Researcher: The target is a Rho termination factor N-terminal domain-containing protein from Hyphomicrobiales.

Target sequence: MSRYTVEITNGTATDAQGTIGYDPPLRTFFLQGFPHPKTDECALWFGTFLEEFLTLESIIKTARAQGYEVRGLKREMILAMLNEAGPPHPPSLGERLGIVR

Starting nanobody, numbered sequentially along its chain: EVQLLESGGGLVQAGDSLRLSCAASGRTSSIYAMGWFRQAPGKEREFVAAIRWDIGLTYYADSVKGRFTISRDNAKNTVYLQMNSLKPEDTAIYYCAAIDGPRRSYYNDEDDYDYWGQGTQVTVSS

Modeller: All structures and binding effects here are computed predictions, not experimental measurements.

Researcher: What does D54E+I55Q+S105T do to the nanobody?

Modeller: It is predicted to impair binding. In CDR2, D54 has a backbone hydrogen bond with target Q66, and I55 rests against target F46, E52, F53, T62 and Q66. In CDR3, S105 pairs its backbone with target T48 and L50. A polar glutamine may suit I55's partly aromatic surroundings poorly, but the variant has no reliable pose and no single mutation can be blamed.

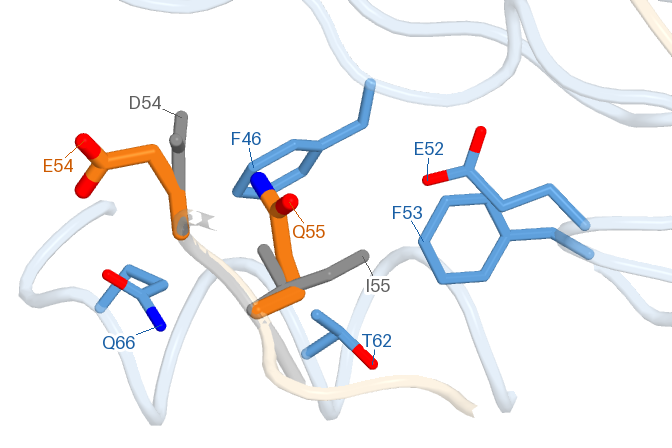
I55Q and D54E on the earlier pose near target F46, F53 and Q66, with old side chains gray, new ones orange and target residues blue. Dashes in these pictures mark polar contacts in a single prediction; the description keeps to bonds found in a majority of the models.

Researcher: And R52Q+L57V+Y107M?

Modeller: This variant is predicted to bind more weakly, with an uncertain placement. Glutamine cannot keep binder R52's salt bridge to target E52. The other mutations shrink L57, which touches target E52 and F53, and Y107, which lies on target F49 and L50. Any of these could matter.

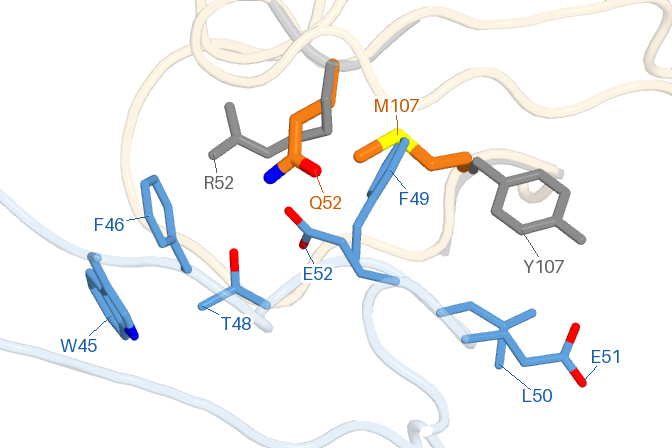
R52Q and Y107M on the earlier pose, near target F49, L50 and E52.

Researcher: How does Y32H+Y59N+Y107Q fare?

Modeller: It is predicted to bind more tightly and becomes the running best. In CDR1, H32 keeps the tyrosine's hydrogen bond to target T48, while N59 in CDR2 gives up contact with target F49 and E52. Q107 still lies on target F49 and L50 and adds a hydrogen bond to L50's backbone. Binder R52 also gains hydrogen bonds to target T48 and the W45 backbone. The new polar contacts may outweigh the lost packing, though the three mutations share the credit.

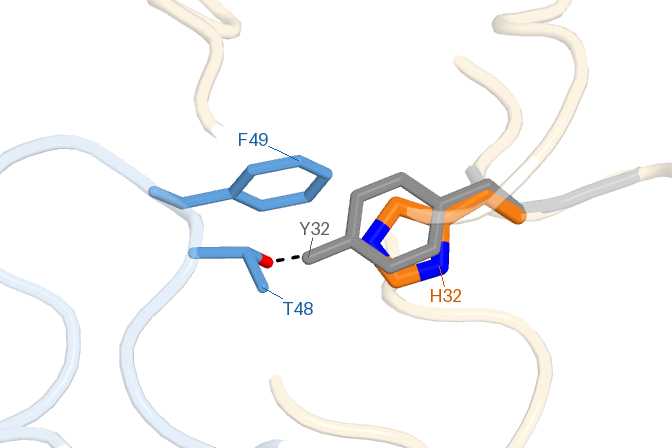
Y32H beside target T48 and F49, with the old binder laid onto the new pose.

Researcher: What about S105V?

Modeller: It is computed to be favorable and is carried forward. Valine keeps serine's backbone hydrogen bond to target T48 and its contact with F49. A small nonpolar side chain probably suits that ring better than a hydroxyl does. Around target F49, binder A50 comes into contact as H32 and I99 move off.

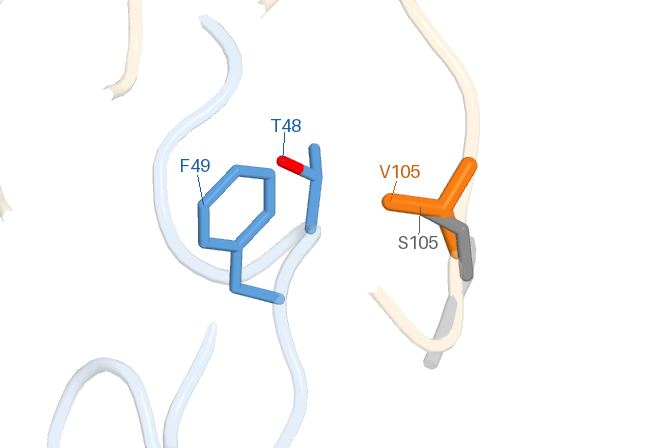
S105V with target T48 and F49.

Researcher: What happens with R52L+I55V+L57P?

Modeller: This is a far poorer predicted binder, with no dependable pose. Leucine cannot supply R52's salt bridge or side-chain hydrogen bonds, valine shortens I55's reach toward target F46, and proline constrains the backbone beside target F53. Their effects cannot be separated.

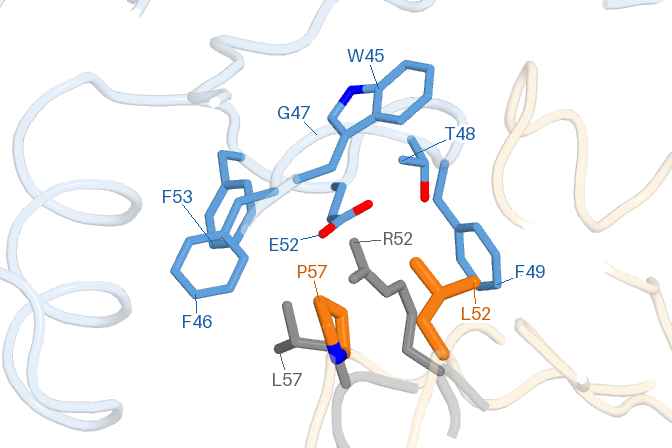
R52L and L57P on the earlier pose, near target W45, T48, E52 and F53.

Researcher: And V105N?

Modeller: It is predicted to destabilize the complex greatly, leaving the pose unresolved. A polar amide plausibly fits badly where valine meets the ring of target F49.

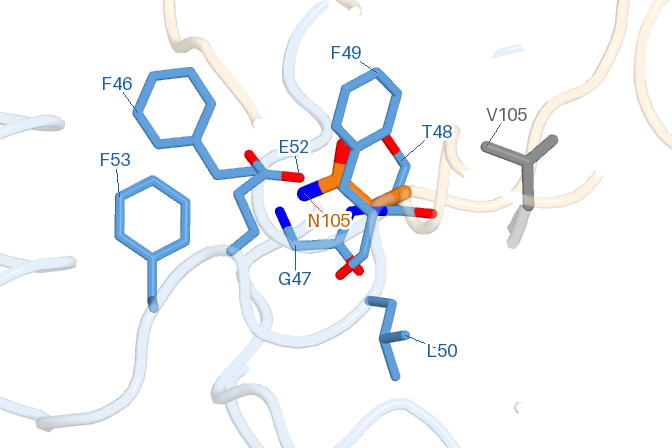
V105N on the earlier pose, near target T48, F49 and L50.

Researcher: How about Q107F?

Modeller: Predicted binding is much weaker, and no trustworthy pose emerges. Phenylalanine is hydrophobic like target F49 and L50, but it has no amide to hydrogen-bond with the L50 backbone, which may be the greater need.

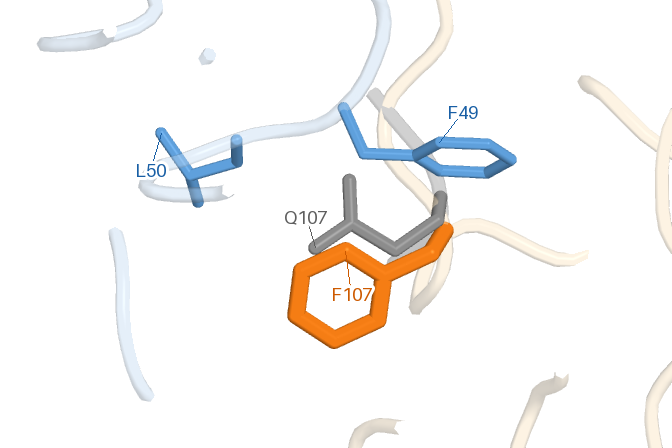
Q107F with target F49 and L50.

Researcher: What comes of R52T+P102L+V105I?

Modeller: The combination is computed to be strongly unfavorable, and its placement is unclear. Threonine drops R52's charge and reach, leucine replaces a CDR3 proline that grazes target E41 and W45, and isoleucine adds bulk against target F49. The trial does not isolate a cause.

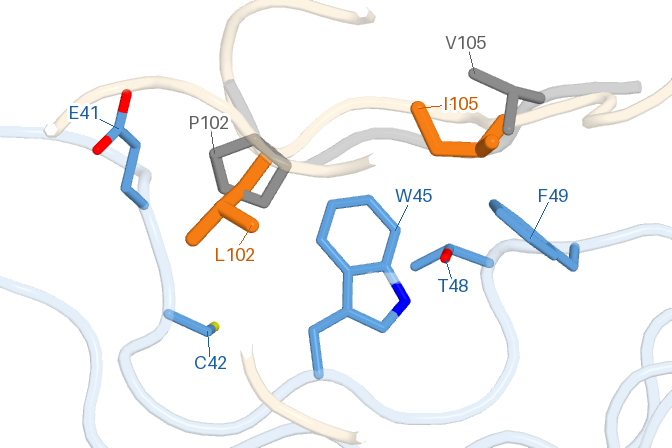
V105I and P102L on the earlier pose, near target E41, W45 and F49.

Researcher: What does D109E do?

Modeller: It is predicted to impair binding severely. In CDR3, D109 forms a salt bridge with target R101, whereas glutamate makes no lasting contact despite its equal charge. The extra methylene may misplace the carboxylate, although this bridge comes and goes among the designs, so it may not explain the whole drop.

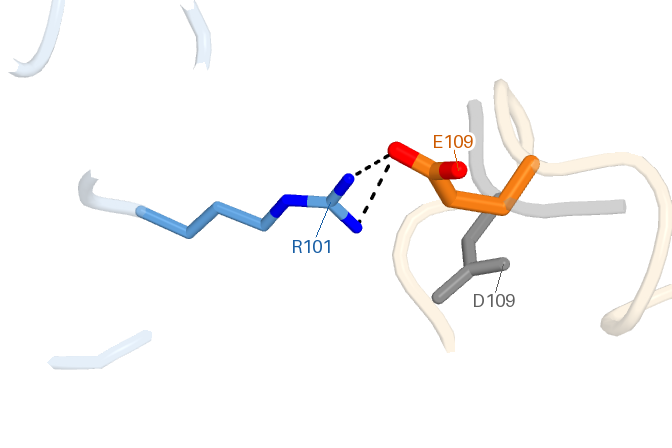
D109E with target R101.

Researcher: And L57K+R103G+D112S?

Modeller: This is a much poorer predicted binder, without a settled pose. Lysine puts a charge where L57 meets target E52 and F53. In CDR3, R103 only brushes target W45 and T48, and D112 has no stable contact. A change in loop shape is possible, but the cause is unclear.

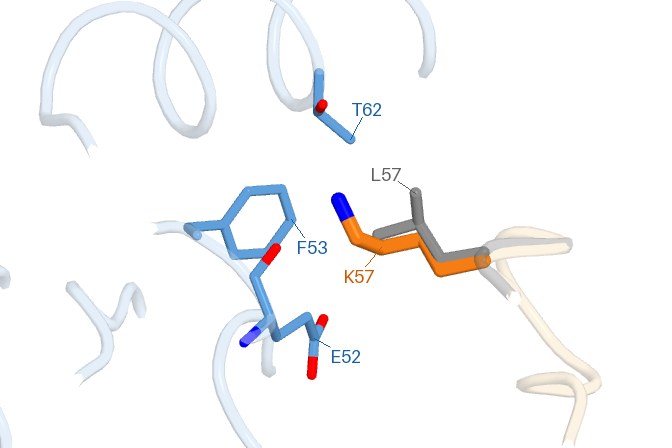
L57K on the earlier pose, near target E52, F53 and T62.

Researcher: What about N108Y in CDR3?

Modeller: Predicted binding is essentially unchanged, so N108 stays. Asparagine only skims target L50, while tyrosine lies against L50, E95 and R96. A wider footprint does not necessarily help.

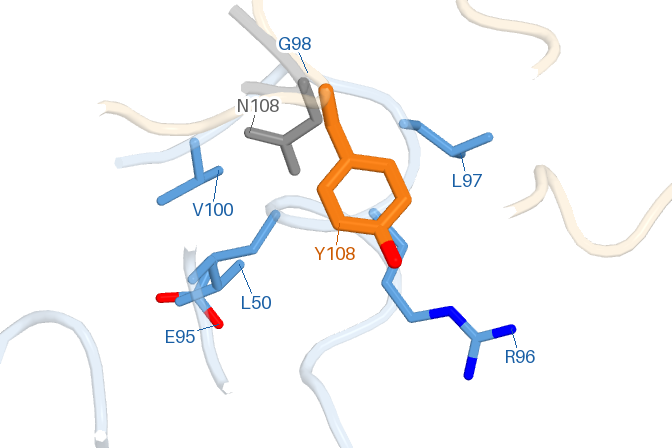
N108Y with target L50, E95 and R96.

Researcher: How does H32E fare?

Modeller: It is predicted to bind more weakly. Histidine both touches and hydrogen-bonds to target T48, while glutamate does neither and just grazes F49. Tyrosine also makes that bond, suggesting that a ring with a polar group suits this position.

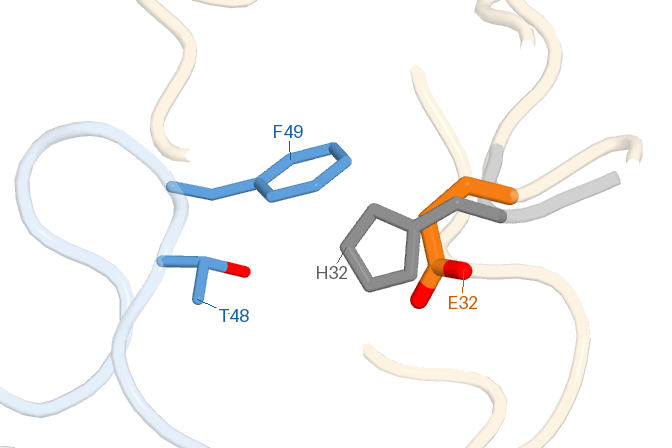
H32E with target T48 and F49.

Researcher: And Q107Y?

Modeller: Restoring the original tyrosine is computed to be highly unfavorable, and the pose becomes uncertain. Together with Q107F, this suggests that the running best relies on glutamine's slim shape and its bond to the target L50 backbone.

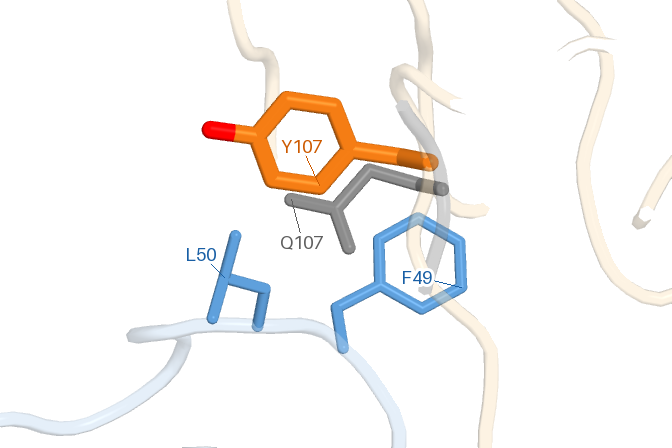
Q107Y with target F49 and L50.

Researcher: What does Y106P do?

Modeller: It is predicted to destabilize the complex substantially, with no convincing pose. The CDR3 tyrosine spans target P25, L26, L50 and R101. Proline cannot cover that surface and may also distort the neighboring backbone pairing at binder V105.

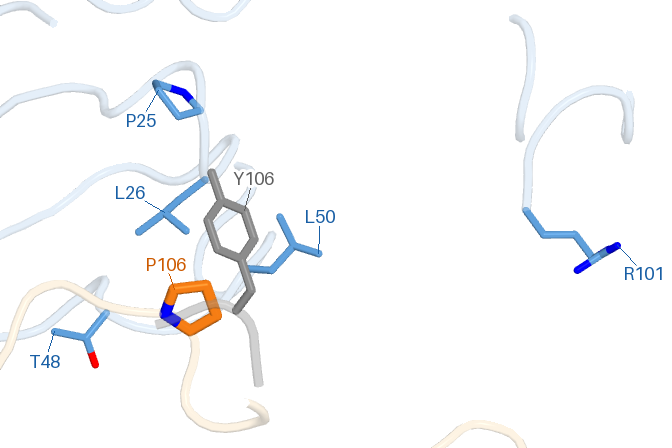
Y106P with target P25, L26, L50 and R101.

Researcher: How about L57I?

Modeller: It is predicted to improve binding and joins the running best. Isoleucine touches target E52 and F53 just as leucine does, and binder R52 now also packs against E52. The different branching may fit more snugly, but the contacts explain little.

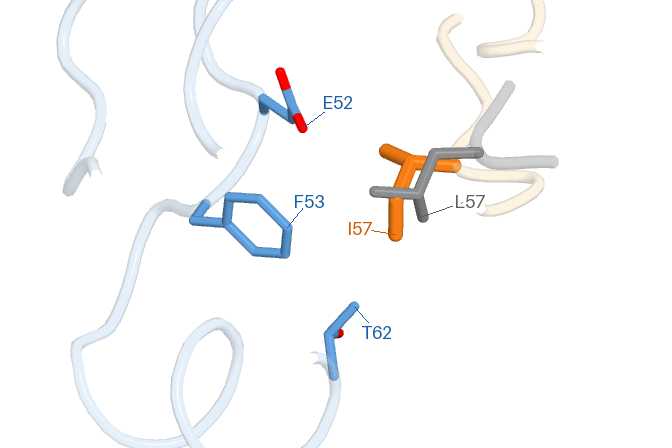
L57I with target E52, F53 and T62.

Researcher: And Y106V?

Modeller: The variant is predicted to bind far more weakly. Here tyrosine covers target L26 and L50 and hydrogen-bonds to the P25 backbone. Valine loses that bond and scarcely reaches the leucines, so hydrophobicity without length seems insufficient.

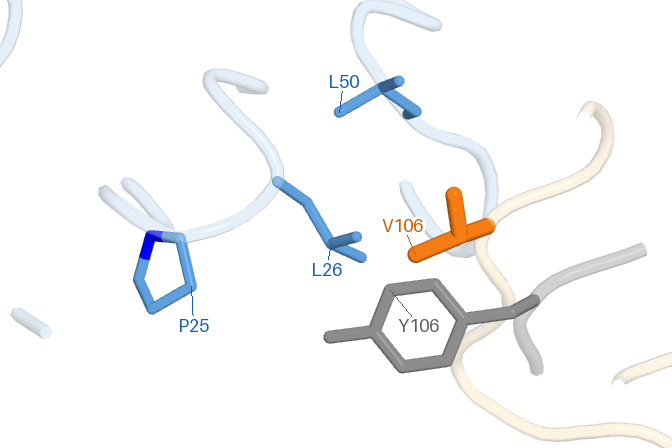
Y106V with target P25, L26 and L50.

Researcher: What happens with V105L?

Modeller: It is predicted to impair binding sharply. Valine here makes backbone hydrogen bonds with both target T48 and L50. Leucine still touches F49 but keeps only the T48 bond, so its extra bulk may disturb the pairing.

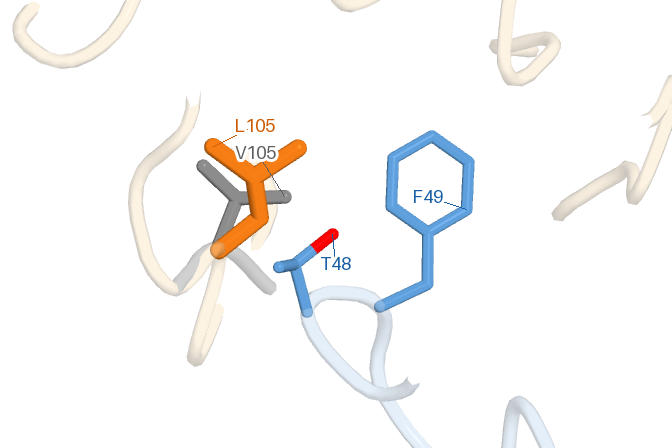
V105L with target T48 and F49.

Researcher: What about S30R?

Modeller: It is predicted to stabilize the complex and is kept. The CDR1 serine has no persistent target contact, whereas arginine reaches target E41 and forms a salt bridge, the likely source of the gain.

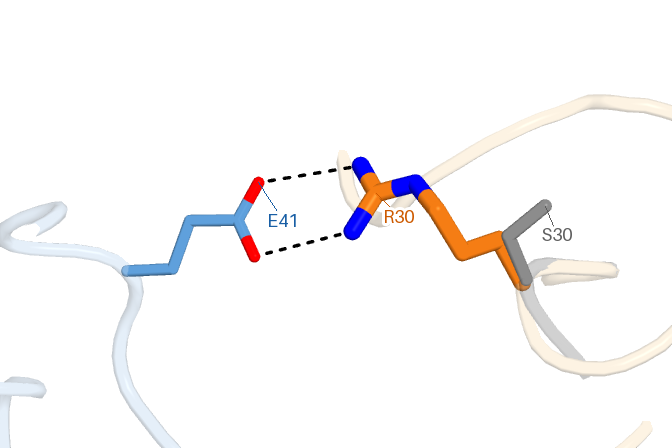
S30R with target E41, with the old binder laid onto the new pose.

Researcher: And I55L?

Modeller: It is computed to be about neutral, so I55 stays. Leucine keeps the contacts with target F46 and Q66 and adds T62. This patch appears to accept either isomer.

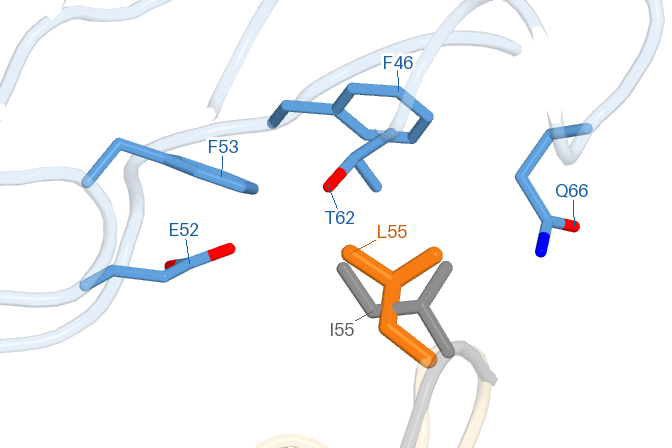
I55L with target F46, T62 and Q66.

Researcher: Which design is best overall?

Modeller: The one carrying S30R+Y32H+L57I+Y59N+S105V+Y107Q. It is a far better predicted binder than the start, and its interface is modelled with confidence.

Final sequence: EVQLLESGGGLVQAGDSLRLSCAASGRTSRIHAMGWFRQAPGKEREFVAAIRWDIGITNYADSVKGRFTISRDNAKNTVYLQMNSLKPEDTAIYYCAAIDGPRRVYQNDEDDYDYWGQGTQVTVSS

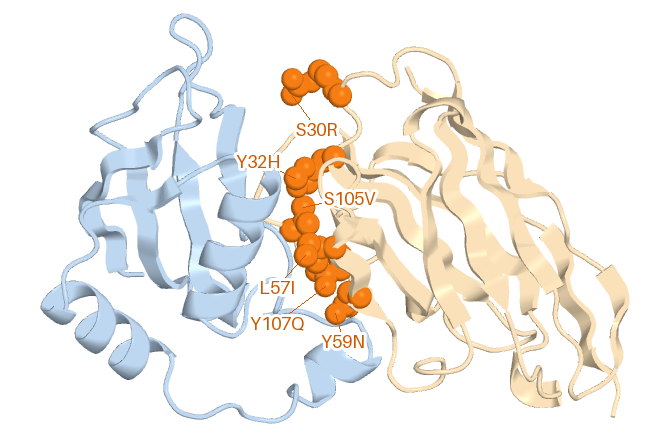
The final complex, with the target pale blue, the binder pale orange and the side chains that differ from the start as orange spheres.

Researcher: What does this target want from a binder?

Modeller: The predictions favor an interface centered on target T48, F49 and L50. The binder meets them with compact valine at 105 for backbone pairing, a large tyrosine at 106 that also covers target L26, glutamine at 107 for the L50 backbone, and histidine at 32 for T48.

Around that center, binder R30, R52 and R104 pair with target E41, E52 and D23 respectively, though only R30 is tested alone. Branched hydrophobic side chains suit target F46 and F53: isoleucine or leucine at binder 55, and isoleucine at 57.

The predictions disfavor asparagine or leucine at binder 105, proline or valine at 106, aromatic rings at 107, and glutamate at 32 or 109. Every combination that replaces R52 is also a poorer predicted binder, so that arginine is safest left in place.